A minibinder against UreE from Ruminiclostridium

The binder covered a patch of UreE built around one helix, whose exposed face mixed hydrophobic side chains with small glycines and a few polar groups. A neighbouring strand and loops completed the site. The binder, 68 residues long, lay against this surface mainly through its first and third helices.

The UreE sequence: MLIDSIICSKPEKIDLTGFDMDYVEVEWYEVSKKILHKTSKKGREVGIKLNIDRALRHGDILHLEGNSAVIVEIPECECIALEPQTLAAMGKACYEIGNRHSPLFYQEERLLMPYDPPLLEALKKCGFVAYKCSARLIRPLGGGTGGHSHGHEHTHETVSKHQHHIHEQGQSYELSNSTR

The starting binder: QRRRRSRRARFASIVYAFRQALSEARSKGSSRSERERLAEELLRQLAENGLYDDELASFFRREARRPQ

Backbone model:
Amino acid sequence: MLIDSIICSKPEKIDLTGFDMDYVEVEWYEVSKKILHKTSKKGREVGIKLNIDRALRHGDILHLEGNSAVIVEIPECECIALEPQTLAAMGKACYEIGNRHSPLFYQEERLLMPYDPPLLEALKKCGFVAYKCSARLIRPLGGGTGGHSHGHEHTHETVSKHQHHIHEQGQSYELSNSTR
Amino acid sequence: QRRRRSRRARFASIVYAFRQALSEARSKGSSRSERERLAEELLRQLAENGLYDDELASFFRREARRPQ
């Protein structure tokens, strides 16, 4: 099926009781892609080409027909978590993580990052209480928006070593215009 | 506590954006003065949001001054 719009950005406003629910897994690093080709959990071929100004979100309803719904699911993945207790600790953590070019998420009072063993060890060496966990990466800081982002950061790019690899789409647009 | 969570998220977003802007400026061969201006803009933005901290201000200024 071909999806060119999101039916509902507030799925709690649609009563899906009794619906035949089908899920399309969209990785956290795919939510801003312009075109996605997926196979749903029930085996349906789904092409997604949205003309919207935002990234896909966990829980977005892509299709409703009769008693059937197709919904975006961002799967859990291995993560690094931090729980800074002070504003100063939070600021230093965000800076250090940004300095290492890791995507950064803030959910449930935790800073979350995709799992990367060297990053975890580096954060521990900086004195942070960092630990491995499983979570859905759904609330990015500074960067997970659709519509504006392009796909490729030419000066910095995370190379895939795992199916959860990231392609950093950060602030490479800052081409030097020094007015701010 | 919900307002506290929103405030911490805003703070984290501001700092993270600053680090990304600083990194991009360095990759383009920025001068020390340009990076110091980025740090002062960050600190002004934090102050406007009631999020200024002297320890962090010293830290961010030092980081902006470091050679590439």

All structures here were computed, and each effect comes from a model's assessment of the interface, with nothing measured. Each step was made on the baseline, the best design up to that point. Mutations always refer to the binder.

The first step combined V15→L and F60→M. V15, in helix 1, lay against the target's G91, C94 and Y95, and F60, in helix 3, also met Y95. The pair was expected to weaken the complex, and the variant could not be placed reliably. Leucine may have crowded the target helix, or methionine may have replaced the ring poorly, but the effects could not be separated.

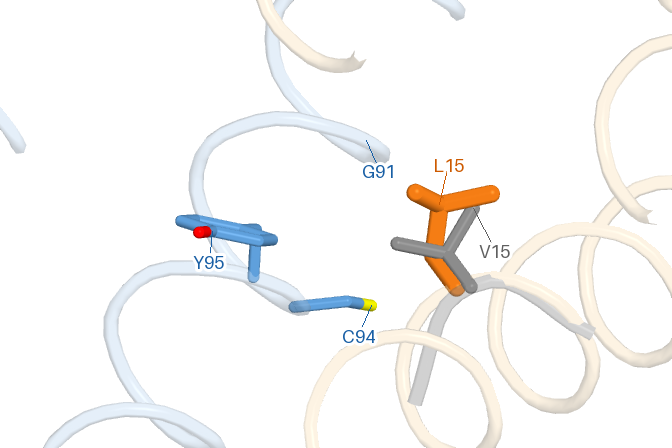
V15→L near the target's G91, C94 and Y95, with the old side chain gray, the new one orange and target residues blue. Only one of the repeated predictions is pictured each time, with dashes for its possible hydrogen bonds; only those that persist from model to model count as bonds in the text.

Step two made F60→P alone, again removing the ring beside the target's Y95. Carrying it, the design was probably a weaker binder than the baseline. Its position on UreE was uncertain. Proline offers no aromatic face and lacks a backbone NH, so it may have cost both the contact and the regularity of helix 3.

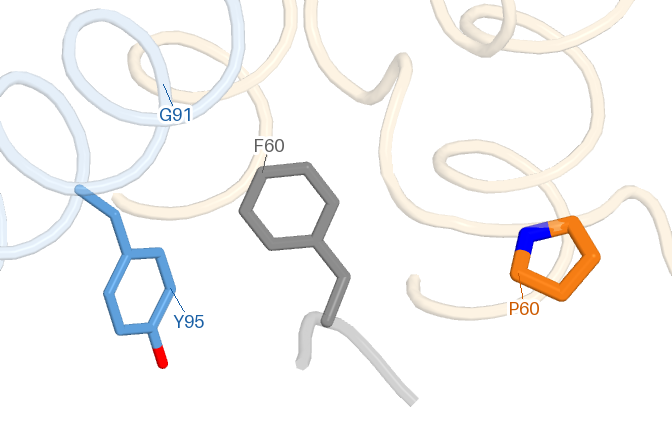
F60→P near the target's G91 and Y95.

Next came R7→P and L22→I, both in helix 1. R7 had no consistent partner, while L22 rested on the target's Y95. Together they were predicted to preserve affinity, and were not kept. P7 stayed free and I22 only grazed Y95. As the binder shifted, its Y16 reached the target's G142 and its R5 lost a salt bridge to E109, so small gains and losses may have cancelled.

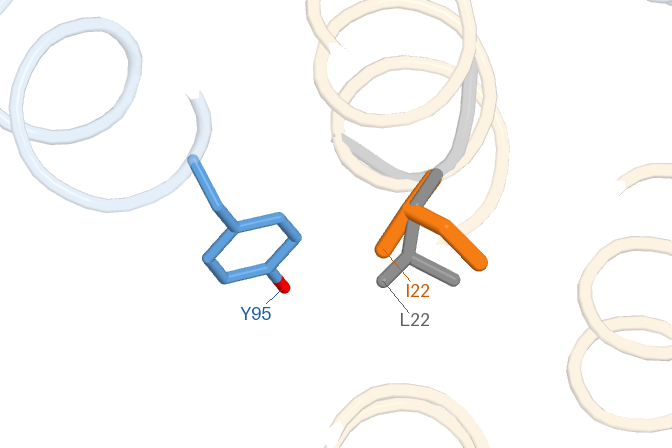
L22→I beside the target's Y95.

E24→T changed a helix 1 residue with no lasting hold on UreE. In the modelled complex, the variant bound about as favorably as the baseline. The binder moved, but threonine found no partner either, as one would expect outside the interface.

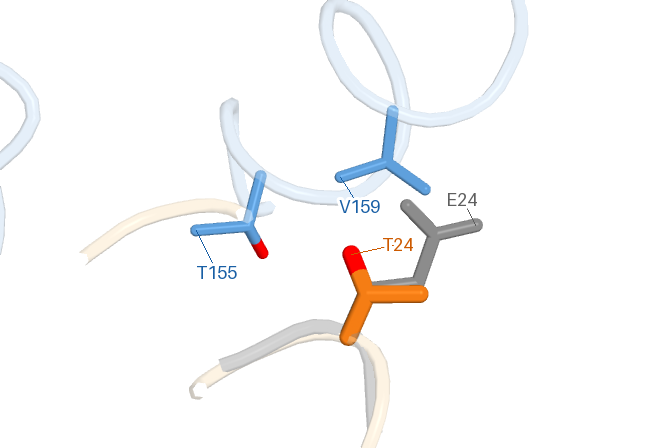
E24→T with the target's T155 and V159.

Step five paired A9→Y with E24→W. A9, in helix 1, touched the target's Y106, whereas E24 was free. This was expected to weaken the complex greatly, and no dependable binding arrangement emerged. A tyrosine might not have fitted where a methyl group had sat, though the tryptophan could also have been responsible.

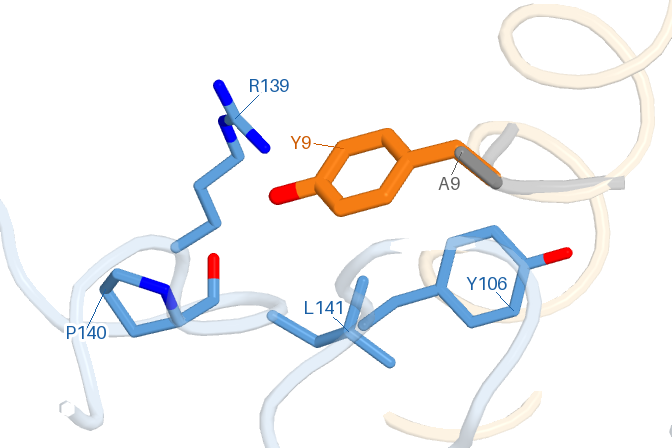
A9→Y near the target's Y106, R139, P140 and L141.

A9→V was then tried with D53→G, changing the alanine against the target's Y106 and a loop aspartate that brushed A88. With both, the design was probably a weaker binder, and its placement was again unclear. Both larger residues at position 9 had accompanied a loss, suggesting limited room, but neither was tested alone, and glycine could have loosened the loop.

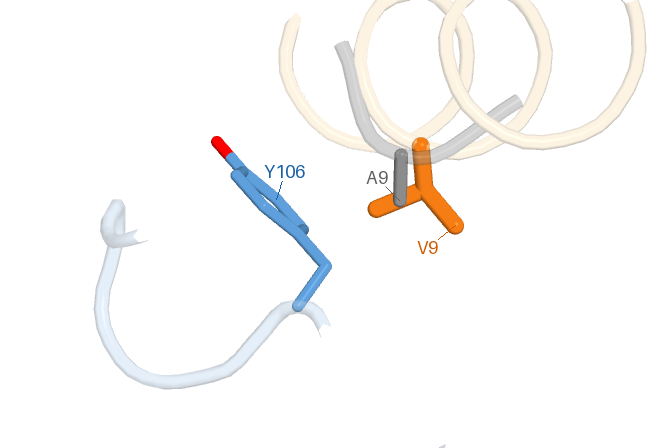
A9→V beside the target's Y106.

Step seven was R19→Q, in helix 1. The arginine lay along the target's Y95, G98 and N99 and hydrogen bonded to N99. Compared with the baseline, the mutation was predicted to enhance affinity greatly, and it was carried forward. Glutamine kept those contacts and added a hydrogen bond to the backbone of G98. A shorter, neutral amide apparently suited this polar spot, even though the accompanying shift parted the binder's R5 from E109 and its L51 from L87.

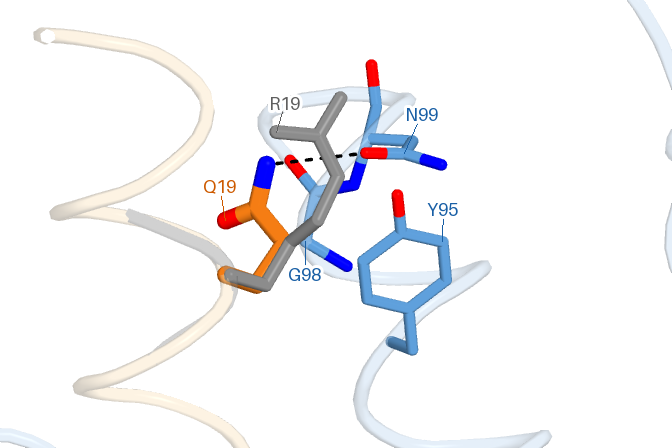
R19→Q against the target's Y95, G98 and N99.

F11→W enlarged the helix 1 ring that covered the target's L87, M90 and G91. In the model, this variant bound far less favorably than the new baseline. Tryptophan met the same residues, but the binder was displaced and its V15 lost contact with C94. The bulkier ring may have propped the helices apart.

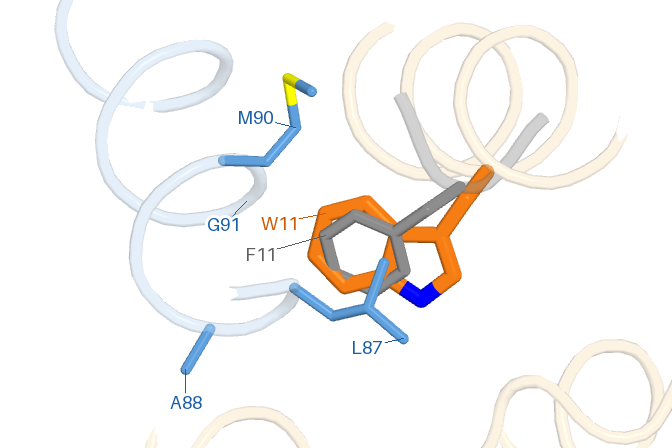
F11→W with the target's L87, A88, M90 and G91.

Step nine, Y16→L, replaced a helix 1 tyrosine that touched the target's G98, L104 and L141 and hydrogen bonded to the S102 backbone. It was expected to strengthen the complex, and the variant became the baseline. Leucine held only L104 and L141, and in the adjusted arrangement the binder's V15 met Y95 while its R8 gave up a salt bridge to E109. A medium-sized aliphatic group probably fitted the target's leucines well enough to outweigh the lost polar contacts.

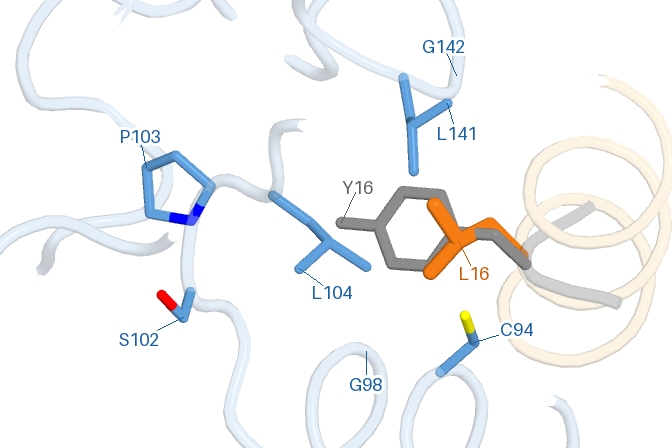
Y16→L among the target's C94, G98, S102, P103, L104, L141 and G142.

F11→W was then combined with L56→V. F11 covered the target's L87, M90 and G91, and L56, in helix 3, lay on L87, A88 and G91. Carrying both, the design was probably a weaker binder than the baseline. W11 kept the old contacts and hydrogen bonded to the L87 backbone, and the binder's L16 reached C94, but V56 retained only A88. Tryptophan may again have been too large, and valine too short.

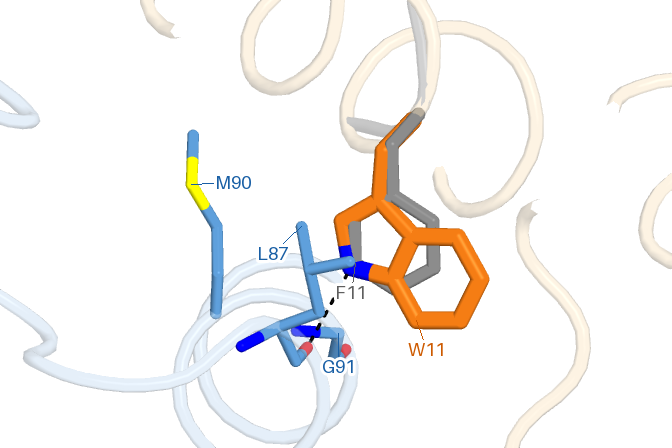
F11→W against the target's L87, M90 and G91.

Q1→S altered the binder's N-terminal residue, which skimmed the target's E109. It was predicted to leave affinity about where it was, and the baseline stood. Serine made no persistent contact, so that glancing touch had probably contributed little.

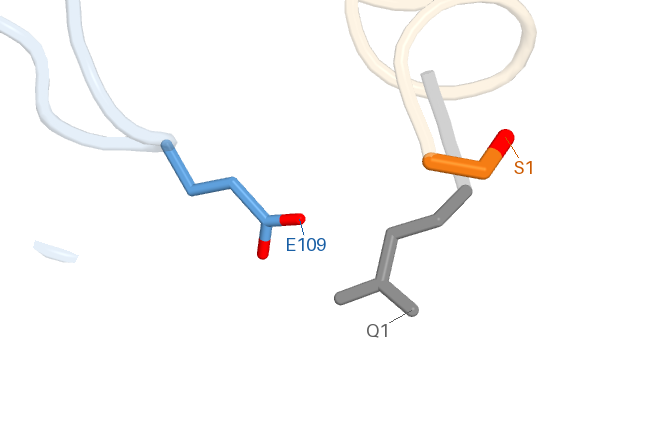
Q1→S near the target's E109.

Step twelve was E63→Y, in helix 3, where the glutamate both leaned on the target's Y95 and hydrogen bonded to it. The modelled variant bound less favorably than the baseline. Tyrosine still touched Y95, but the hydrogen bond was gone. A carboxylate is a good acceptor for a tyrosine hydroxyl, and another ring apparently could not make up for it.

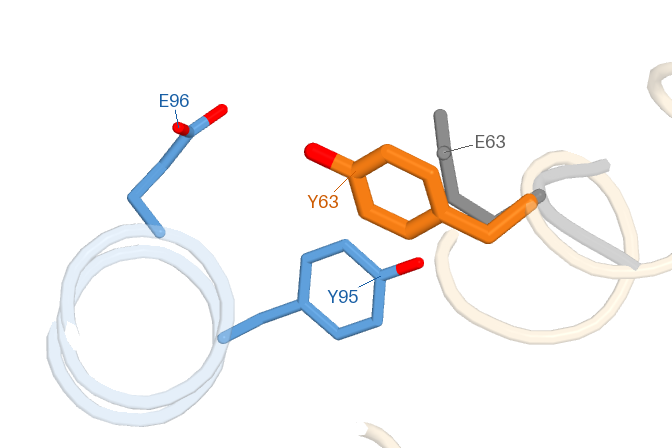
E63→Y with the target's Y95 and E96.

Q20→F put a ring at a helix 1 position that had no regular contact with UreE. The complex was expected to be essentially as strong as before, and the mutation was left behind. Although the binder shifted, phenylalanine remained unengaged, presumably having nothing to bury itself against.

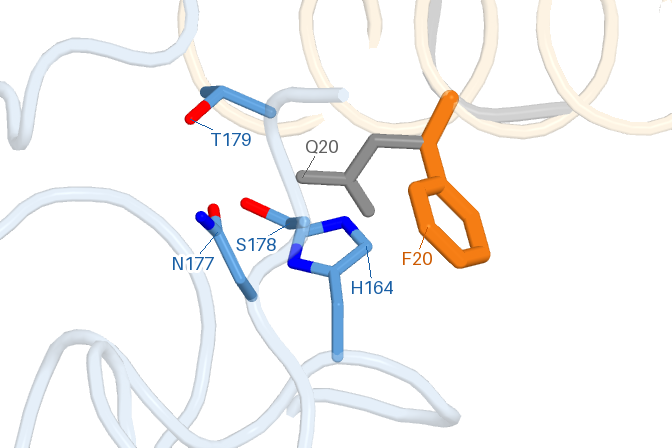
Q20→F with the target's H164, N177, S178 and T179.

R4→H removed an arginine in the N-terminal loop that, in this baseline, formed a salt bridge with the target's E109. The variant was probably no different a binder, so it was not adopted. The binder moved and histidine found no stable partner. An exposed ion pair on a flexible end was likely worth little.

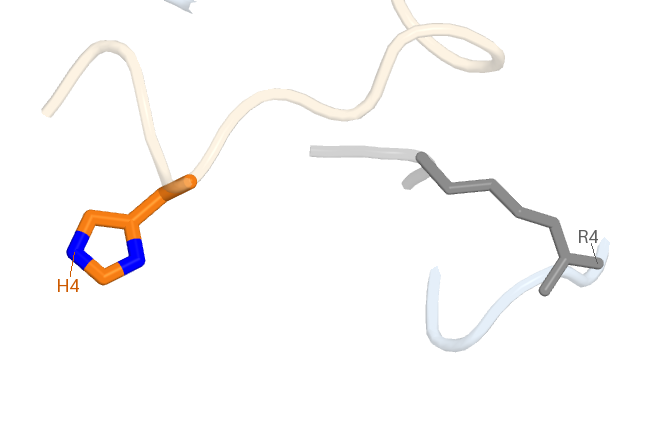
R4→H, with no target residue near enough to be shown.

Step fifteen, F11→L, shrank the side chain over the target's L87, M90 and G91. It was predicted to preserve affinity, and phenylalanine stayed. Leucine reached the same residues, while the binder's R8 gained a hydrogen bond to Y106 and its L16 slipped away from L104 and L141. Position 11 seemed to need a hydrophobic group of moderate size, aromatic or not.

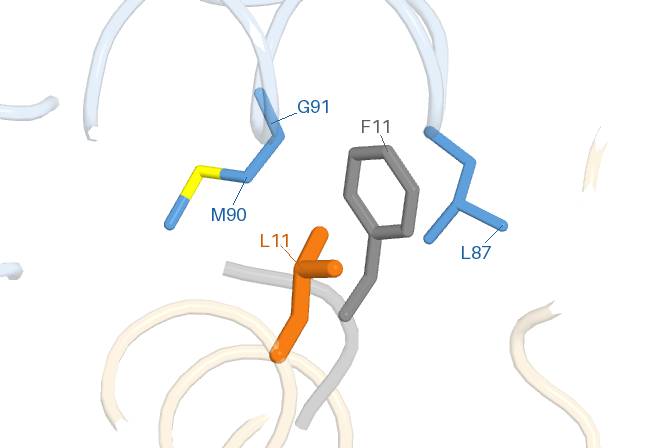
F11→L against the target's L87, M90 and G91.

R5→V and F60→D came together. R5, in the N-terminal loop, lightly touched the target's Y106 and E109, and F60 sat against Y95. In the model, the variant bound far less favorably, with no trustworthy placement. A charge replacing a hydrophobic contact was the likelier cause, in keeping with the other losses of F60, although the valine was not tested separately.

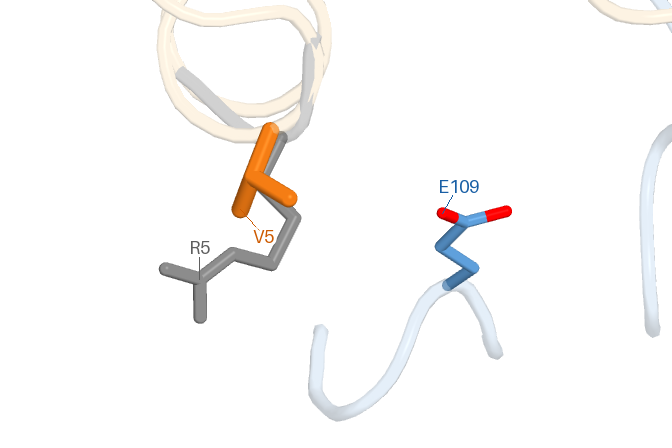
R5→V near the target's E109.

Step seventeen made R8→M and S13→E in helix 1. R8 lay against the target's M90 and Y106, and S13 just reached L141 and G142. The pair was expected to strengthen the complex, and both were carried forward. M8 added L87 to the arginine's contacts, while E13 settled against L141 and G142 and hydrogen bonded to the G142 backbone. The binder's R4 lost its bridge to E109. Methionine plausibly suited the hydrophobic patch and glutamate the exposed loop backbone, but neither could be credited alone.

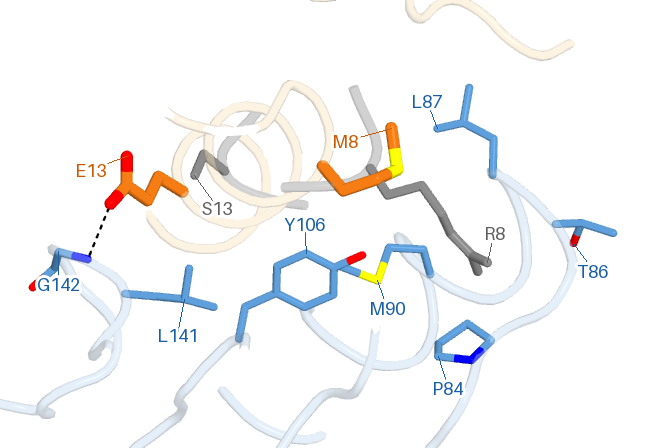
R8→M and S13→E with the target's P84, T86, L87, M90, Y106, L141 and G142.

L16→A trimmed the side chain lying against the target's L104 and L141. Carrying it, the design was probably a much weaker binder than the baseline. Alanine merely grazed G142, and the binder's E13 lost both its contact with L141 and its hydrogen bond to G142. Since L16 had slipped from those leucines without net cost in the F11→L variant, the damage may have come from losing side-chain bulk and the neighbouring contacts together.

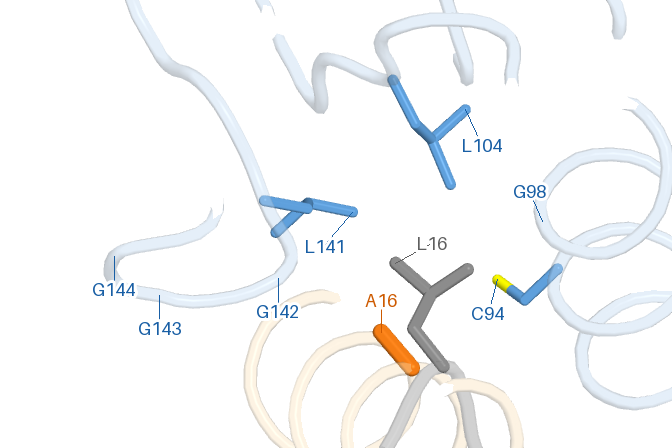
L16→A among the target's C94, G98, L104, L141, G142, G143 and G144.

The best design therefore carried R8→M, S13→E, Y16→L and R19→Q. It was predicted to bind far better than the starting design, with a confidently modelled interface.

Its sequence: QRRRRSRMARFAEIVLAFQQALSEARSKGSSRSERERLAEELLRQLAENGLYDDELASFFRREARRPQ

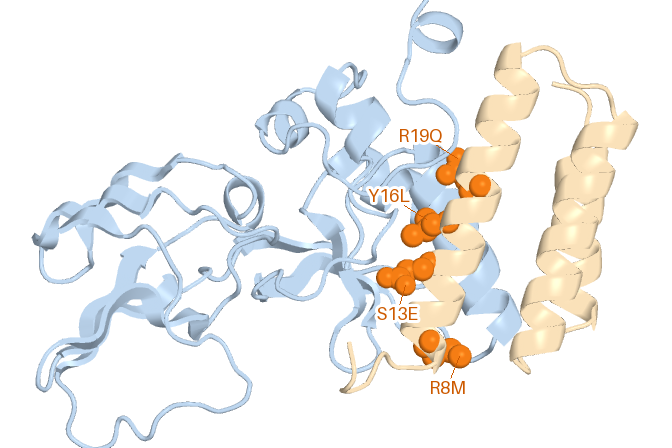
The final complex, with UreE pale blue, the binder pale orange and the side chains that differ from the start as orange spheres.

For this target, the predictions favored moderately sized hydrophobic side chains along helix 1: phenylalanine or leucine at position 11 over UreE's L87, M90 and G91, and leucine at 16 by L104 and L141. The binder's V15 and L56 covered G91, and its F18, L22, F59 and F60 surrounded Y95, though most of these were never varied alone. The favored polar groups had definite partners, with glutamine at 19 facing G98 and N99 and glutamate at 63 bonding to Y95, while the untested E55 paired with K92. Methionine at 8 and glutamate at 13 were favored as a pair.

The predictions argued against tryptophan at 11, alanine at 16, tyrosine at 63 and proline at 60, and less conclusively against other replacements of F60 or enlarging A9 and V15. They saw little value in salt bridges from the N-terminal end to UreE's E109, or in the changes tried at positions that did not reach the target.